Q: A tyrosine sits on a helix beside an exposed strand in the target, salivary cystatin-L2-like isoform X2 from Rhipicephalinae ticks. What holds a 72-residue minibinder there?

Target: MKAVEMAHCTLASHALTTLLLLSSYANSALVGGWRKQDPHHNAGYLQLAHYVASSQTHGLKNYNTVVRLLEVSTQVVAGLNYRLIFTTARTNCVIGRVEYSPHVCRPVSESEHDITLFI

Starting binder: GSLEIEILEIDYDNGKILGSYVYNEDEEKGEYKLSEEEKKEMAEIFKETVKKEKEKNPDRIIILVVVRQPLQ

A model of the two together, with the target as the first chain:
Amino acid sequence: MKAVEMAHCTLASHALTTLLLLSSYANSALVGGWRKQDPHHNAGYLQLAHYVASSQTHGLKNYNTVVRLLEVSTQVVAGLNYRLIFTTARTNCVIGRVEYSPHVCRPVSESEHDITLFI
Amino acid sequence: GSLEIEILEIDYDNGKILGSYVYNEDEEKGEYKLSEEEKKEMAEIFKETVKKEKEKNPDRIIILVVVRQPLQ
Repeated sequence: MKAVEMAHCTLASHALTTLLLLSSYANSALVGGWRKQDPHHNAGYLQLAHYVASSQTHGLKNYNTVVRLLEVSTQVVAGLNYRLIFTTARTNCVIGRVEYSPHVCRPVSESEHDITLFI
Repeated sequence: GSLEIEILEIDYDNGKILGSYVYNEDEEKGEYKLSEEEKKEMAEIFKETVKKEKEKNPDRIIILVVVRQPLQ
């Protein structure tokens, strides 16, 4: 059969989805093209990065968290695509024991002993 | 409906995408969905970002994802 209609869905009824849609439509001059965004322009981008990172639990004991959001691009199609590049680190939050929260689940510190207080 | 998230496995030394897996909140599960052209584009973008980040923090884990959110 010919056209595969993109699956339409009810917005997941959380504000993250709505906020991201509004931001992207403001920049919709380039339909089908990728548009690079300032990662700090919209708090929803970081929130989406945390959602992605915390959703990837396969084979892990502890959640990973986002350390830094490096790059965001968006693409308006029949819907919205995001391209995120971010760094992560392992946390002290055990999957299934605590609910993920960026404010609670912090990176386990690196084993750097040359930290000088210092000056 | 739901968000579709595609996580990329990357050969950082060569800037090539080795593969991916897809996570879907409600339905359609994962297999490889990037076109060959999309893989090339993302590898190029990732090379630049990884190079800069590794100059500063050589041990940092860098994740690249594509998230698809269809309209209602």

A: Binder strand 3 pairs with the target's backbone from L80 to T88. Strand 1 covers that tyrosine, Y51, and the binder's helix lies across the target's sheet. All structures and outcomes here come from computational prediction, without experimental confirmation. Each step is compared with the baseline, the best design so far.

Q: What does I5T/V65L do to the binder?

A: I5 rests on target Y51 and V52, and V65 on target V52, L84 and F86. The variant is expected to be a much weaker binder. No reliable pose emerges. Added polarity or altered shape may spoil this hydrophobic patch.

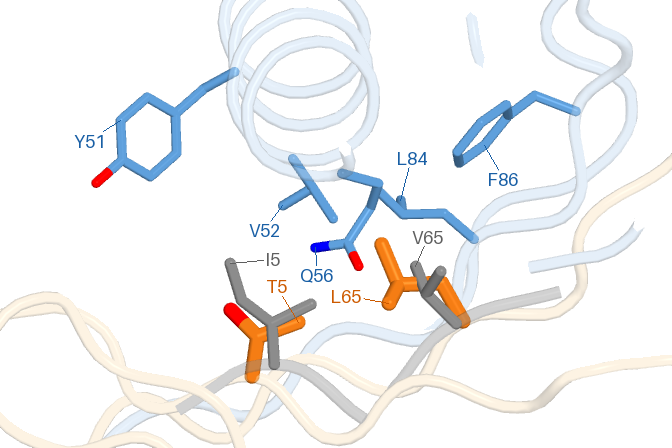
I5T/V65L near target Y51, V52 and F86, with old side chains gray, new ones orange and target residues blue. Each close-up shows one of several predicted models, with close polar atoms joined by dashes; a bond that most other predictions lack is treated as absent in the text.

Q: And P70M/L71M?

A: P70 grazes target A78 and G79, while L71 lies against both. Predicted binding is essentially unchanged. M70 finds no lasting partner and M71 touches only target G79, suggesting a tolerant edge.

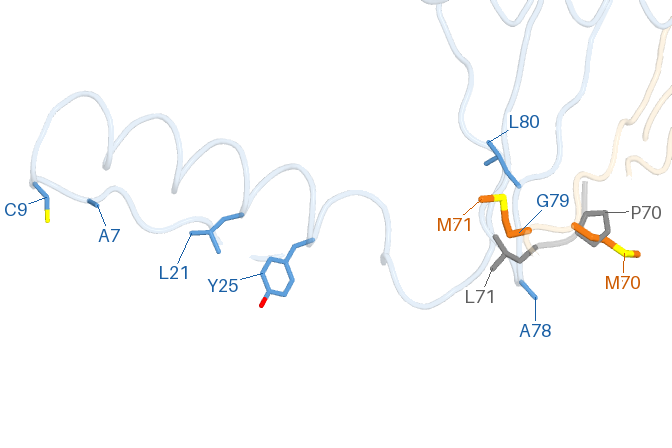
P70M/L71M near target A78 and G79.

Q: What about R60E?

A: R60, in a binder loop, leans on target T87. The replacement is expected to enhance affinity and enters the baseline. E60 keeps that contact and adds a salt bridge to target R68, whose positive charge probably suits glutamate better than arginine.

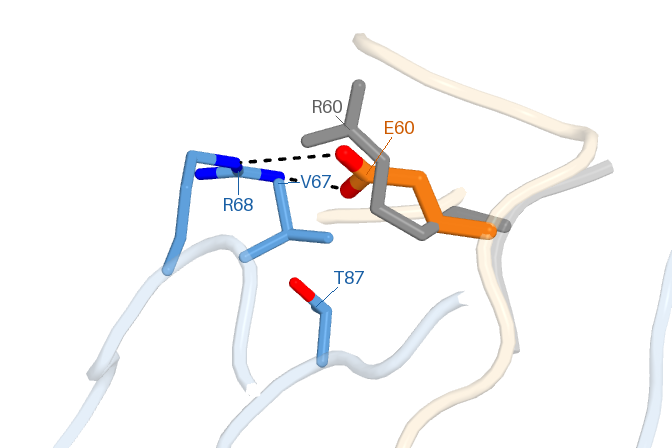
R60E with target V67, R68 and T87.

Q: How does E60Y/I61E fare?

A: E60 holds that bridge, and I61 pairs through its backbone with target T88. This design is predicted to bind more tightly and becomes the baseline. Y60 covers target V67, T87 and A89, while E61 keeps the pairing. The ring's broader packing may outweigh the bridge, though either replacement could contribute.

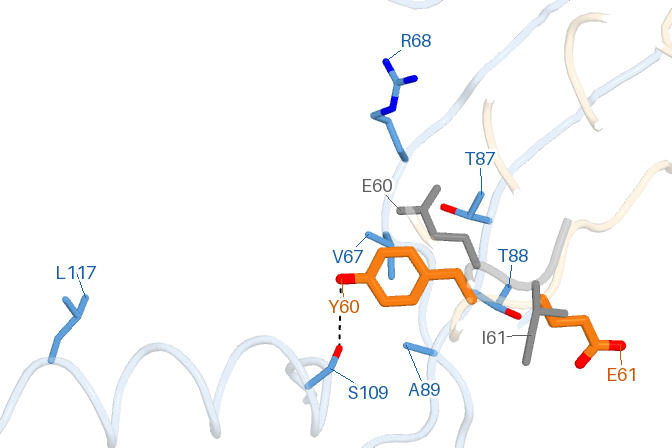
E60Y/I61E with target V67, T87, T88 and A89.

Q: What comes of Y21E/E53R?

A: Y21 hydrogen-bonds to target Q56; E53 bridges to target R68 and touches target L70 and T87. Expected affinity stays about level. E21 loses contact and R53 keeps only target L70, so the old polar links seem dispensable here.

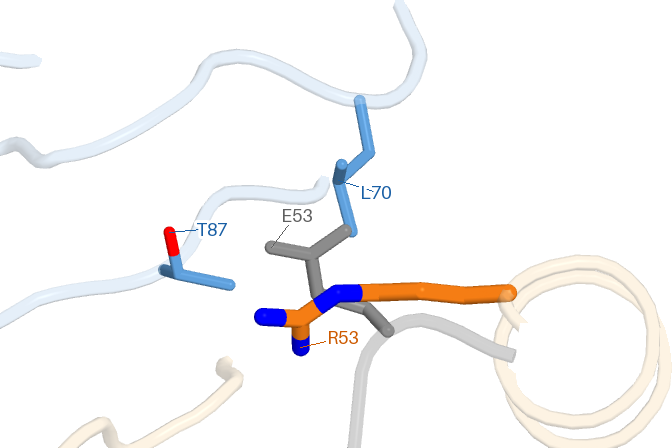
E53R near target L70 and T87, with the old binder overlaid on the new pose.

Q: And Q69N?

A: Q69, on strand 3, pairs with target L80's backbone and hydrogen-bonds to target Y82. The replacement is predicted to diminish binding. N69 keeps only the backbone link, probably because its shorter side chain cannot reach the tyrosine.

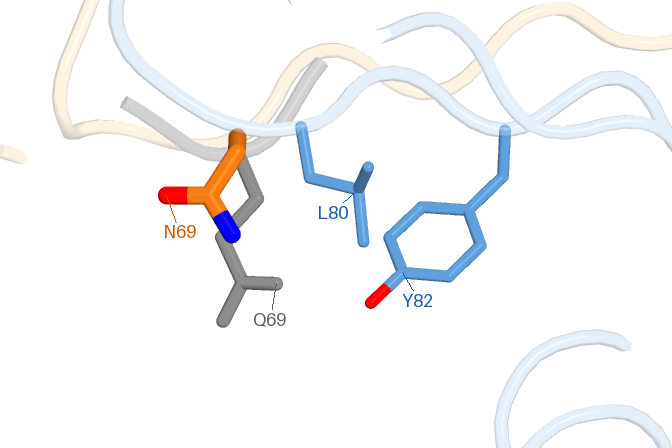
Q69N with target L80 and Y82.

Q: What does T49Y/Y60L do?

A: T49, on the helix, touches target L70 and hydrogen-bonds to target E71; Y60 covers target V67, T87 and A89. Predicted affinity hardly moves. Y49 adds packing on target E71 and I85, while L60 keeps only target T87, so a gain may offset a loss.

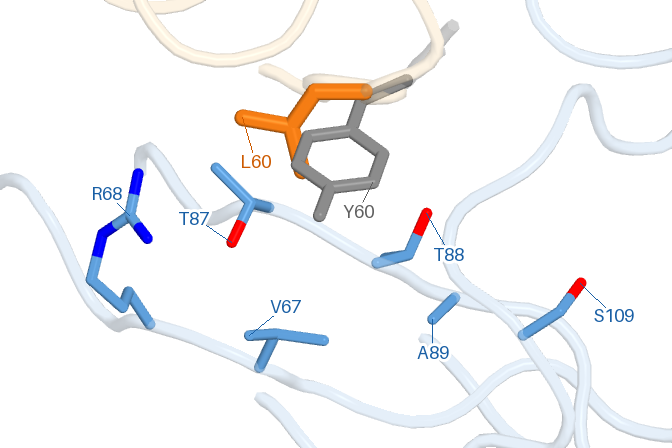
Y60L near target V67, T87 and A89.

Q: How about I63L/Q69N?

A: I63 pairs with and packs against target F86, and Q69 bonds to target L80 and Y82. The pair is expected to reduce affinity. L63 also reaches target T88, while N69 trades its links for a backbone hydrogen bond to target N81. Q69N, unfavorable alone, could account for the decline.

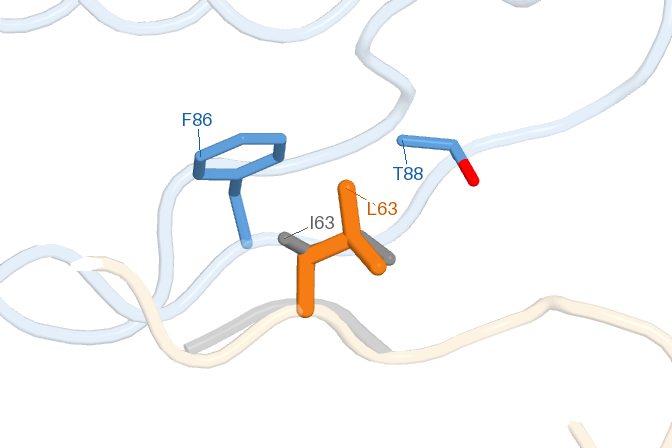
I63L with target F86 and T88.

Q: And Y60H/R68Q in the binder?

A: Y60 spans target V67, T87 and A89; binder R68 touches and hydrogen-bonds to target N81. The variant is predicted to bind more weakly. The pose moves, H60 retains only target V67, and Q68 loses the hydrogen bond. Either loss may matter.

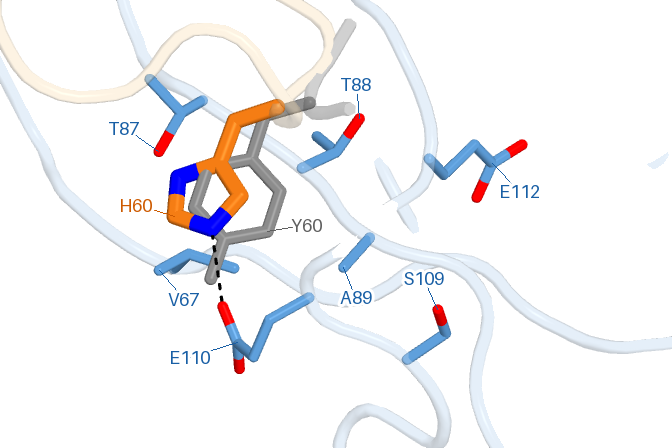
Y60H near target V67, T87 and A89.

Q: What follows from Y23R/E53K?

A: Y23 skims target Y51, S55 and Q56, and E53 bridges to target R68. A weaker binder is expected. In a shifted pose, R23 bonds to target S55's backbone and K53 touches only target L70. Charge reversal at 53 was tolerated earlier, so the broken bridge is a doubtful explanation alone.

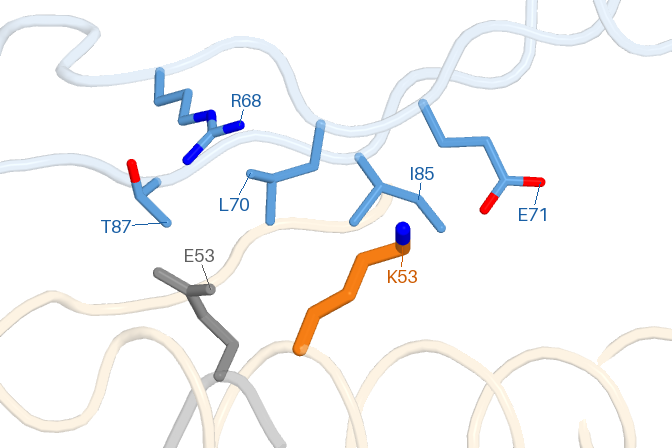
E53K near target R68, L70 and T87.

Q: What about E25V/E61Q?

A: E25 touches and hydrogen-bonds to target Y51, and E61 pairs with target T88. These replacements are predicted to diminish binding. Q61 gains a hydrogen bond to target T88, but V25 only grazes target Y51 and binder L3 leaves it. Poorer coverage of that ring may contribute.

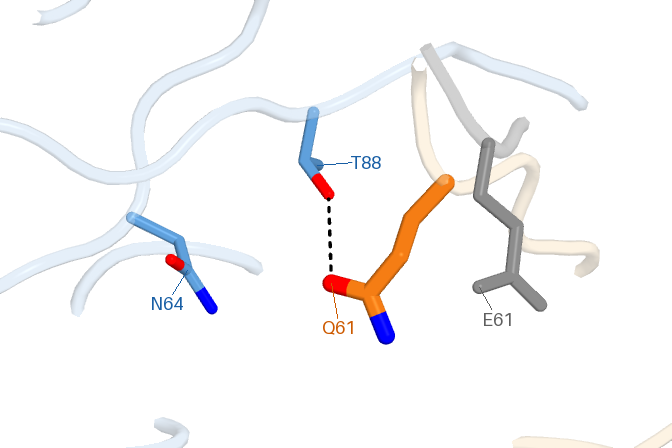
E61Q with target N64 and T88.

Q: And E61I/I63V?

A: E61 and I63 pair with target T88 and F86, respectively, and I63 also packs on the latter. The combination is expected to reduce affinity. Those interactions all persist, so the contacts leave the decline unexplained.

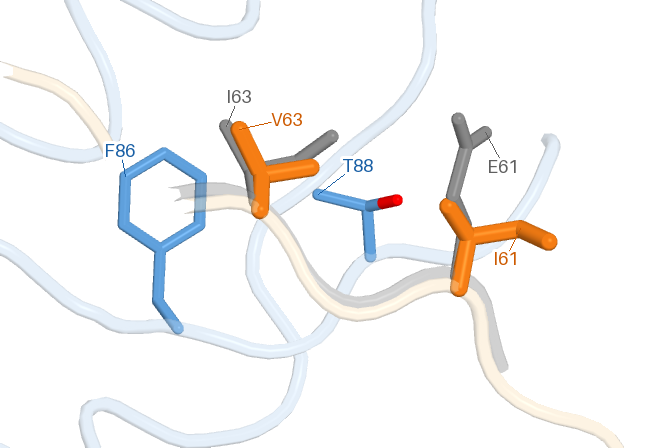
E61I/I63V with target F86 and T88.

Q: How does the binder take L3A/V67R?

A: L3 touches target Y51; binder V67 packs on target L48 and Y82 and pairs with the latter's backbone. It is predicted to bind more weakly. A3 loses contact. R67 keeps valine's partners but brings charge into a largely nonpolar spot, and binder Q69 loses its bond to target Y82. Any of these could cost affinity.

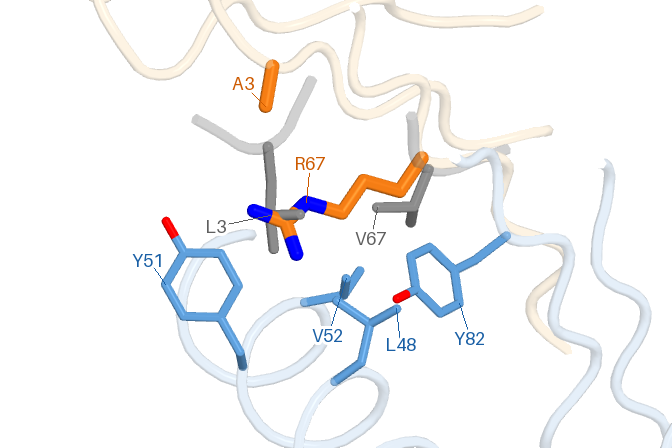
L3A/V67R with target L48, Y51 and Y82.

Q: What does E27G/I63A bring?

A: E27, in a loop, has no steady partner, while I63 sits against target F86. The pair is predicted to boost binding and is carried forward. G27 remains free, A63 keeps isoleucine's contacts, and binder Y23 now hydrogen-bonds to target S55 and Q56. A smaller side chain or a more flexible loop may let the binder settle differently.

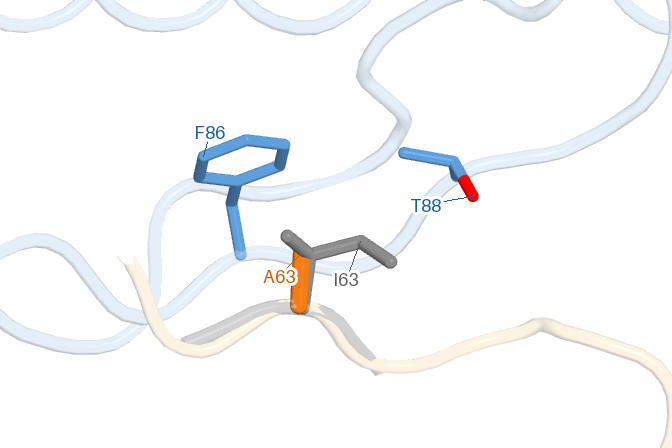
I63A with target F86 and T88.

Q: And I7Q/Y60E?

A: I7 lies on target V52 and Q56, and Y60 on target V67, T87 and A89. The pair is expected to reduce affinity sharply. Q7 loses target V52; E60 bridges to target R68 and bonds to target T87 but loses target A89. Both sacrifice nonpolar packing, a plausible cause.

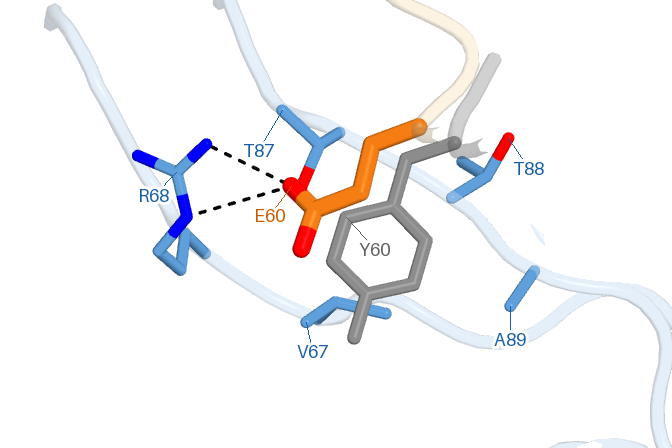
Y60E with target V67, R68, T87 and A89.

Q: What happens with V22K/T49I?

A: V22 has no regular target contact, and T49 hydrogen-bonds to target E71. A far weaker binder is expected. The pose shifts, K22 finds no partner, and I49 packs on target E71 and I85 without that bond. The missing hydroxyl, which Y49 supplied, may matter, or lysine may disturb binder strand 2.

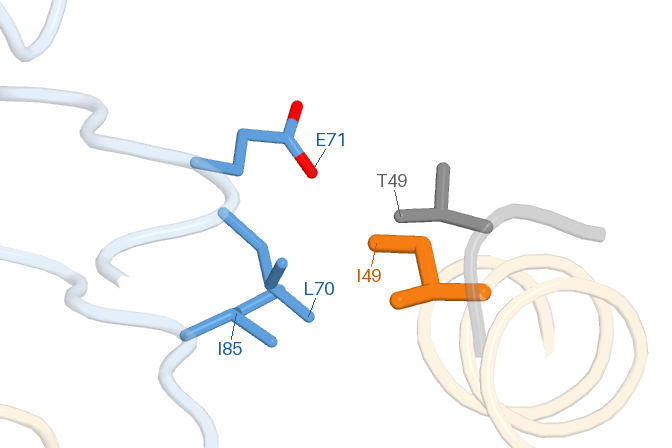
T49I near target L70, E71 and I85.

Q: How about A63E/L64V?

A: A63 meets target F86, and L64 meets target I85. The design is predicted to bind more weakly. Both contacts survive, but binder M42 leaves target W34 and binder F46 leaves target E71. Charge beside a phenyl ring, or less bulk at 64, could be responsible.

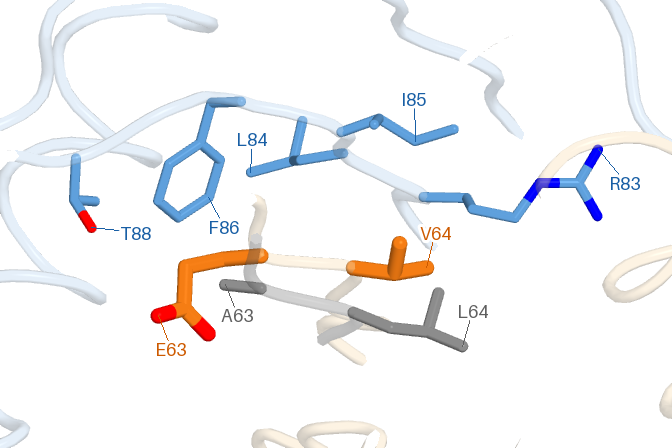
A63E/L64V with target I85 and F86.

Q: And Y60E alone?

A: Y60 covers target V67, T87 and A89. The replacement is predicted to diminish binding greatly. E60 again bridges to target R68 and bonds to target T87 but loses target A89, while binder F46 comes off target E71, R83 and I85. Glutamate outdid arginine earlier, yet here its polar links apparently cannot replace the ring's packing. This could also explain the I7Q/Y60E result.

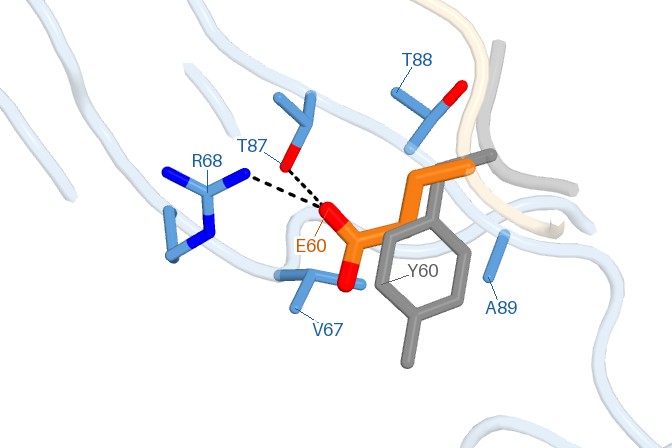
Y60E with target V67, R68, T87 and A89.

Q: Which design comes out best, and what does this target want?

A: The best carries E27G/R60Y/I61E/I63A and is expected to be a much stronger binder than the start, with a confidently modelled interface.

Final binder: GSLEIEILEIDYDNGKILGSYVYNEDGEKGEYKLSEEEKKEMAEIFKETVKKEKEKNPDYEIALVVVRQPLQ

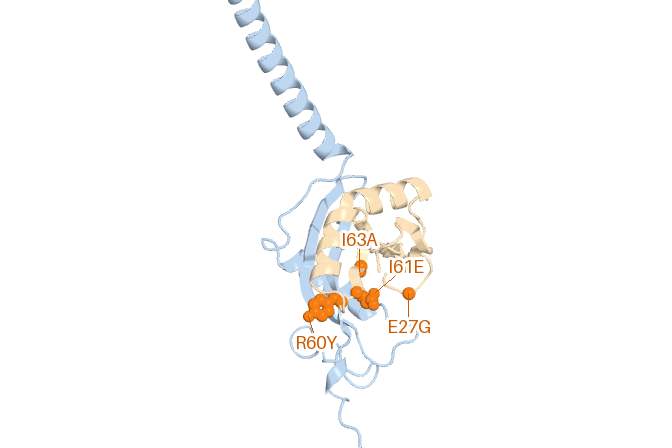
The final complex, target pale blue and binder pale orange, with side chains changed from the start as orange spheres.

The predictions favor a binder strand paired along target L80 to T88, with tyrosine at binder 60 covering target V67, T87 and A89, and glutamine at binder 69 reaching target Y82. Single replacements support those two side chains most directly.

Paired replacements suggest keeping binder I5, I7, V65 and V67 hydrophobic against the target's helix and strand, a small residue at 63 beside target F86, and a hydroxyl at 49 for target E71. In the final model, binder M42, F46 and L64 also pack on the target's surface around R83 and I85, and binder Y23 bonds to target S55 and Q56. Binder 70 and 71 appear tolerant. The predictions argue against shortening binder Q69, putting polar groups into the hydrophobic patches, or trading the ring at 60 for a salt bridge.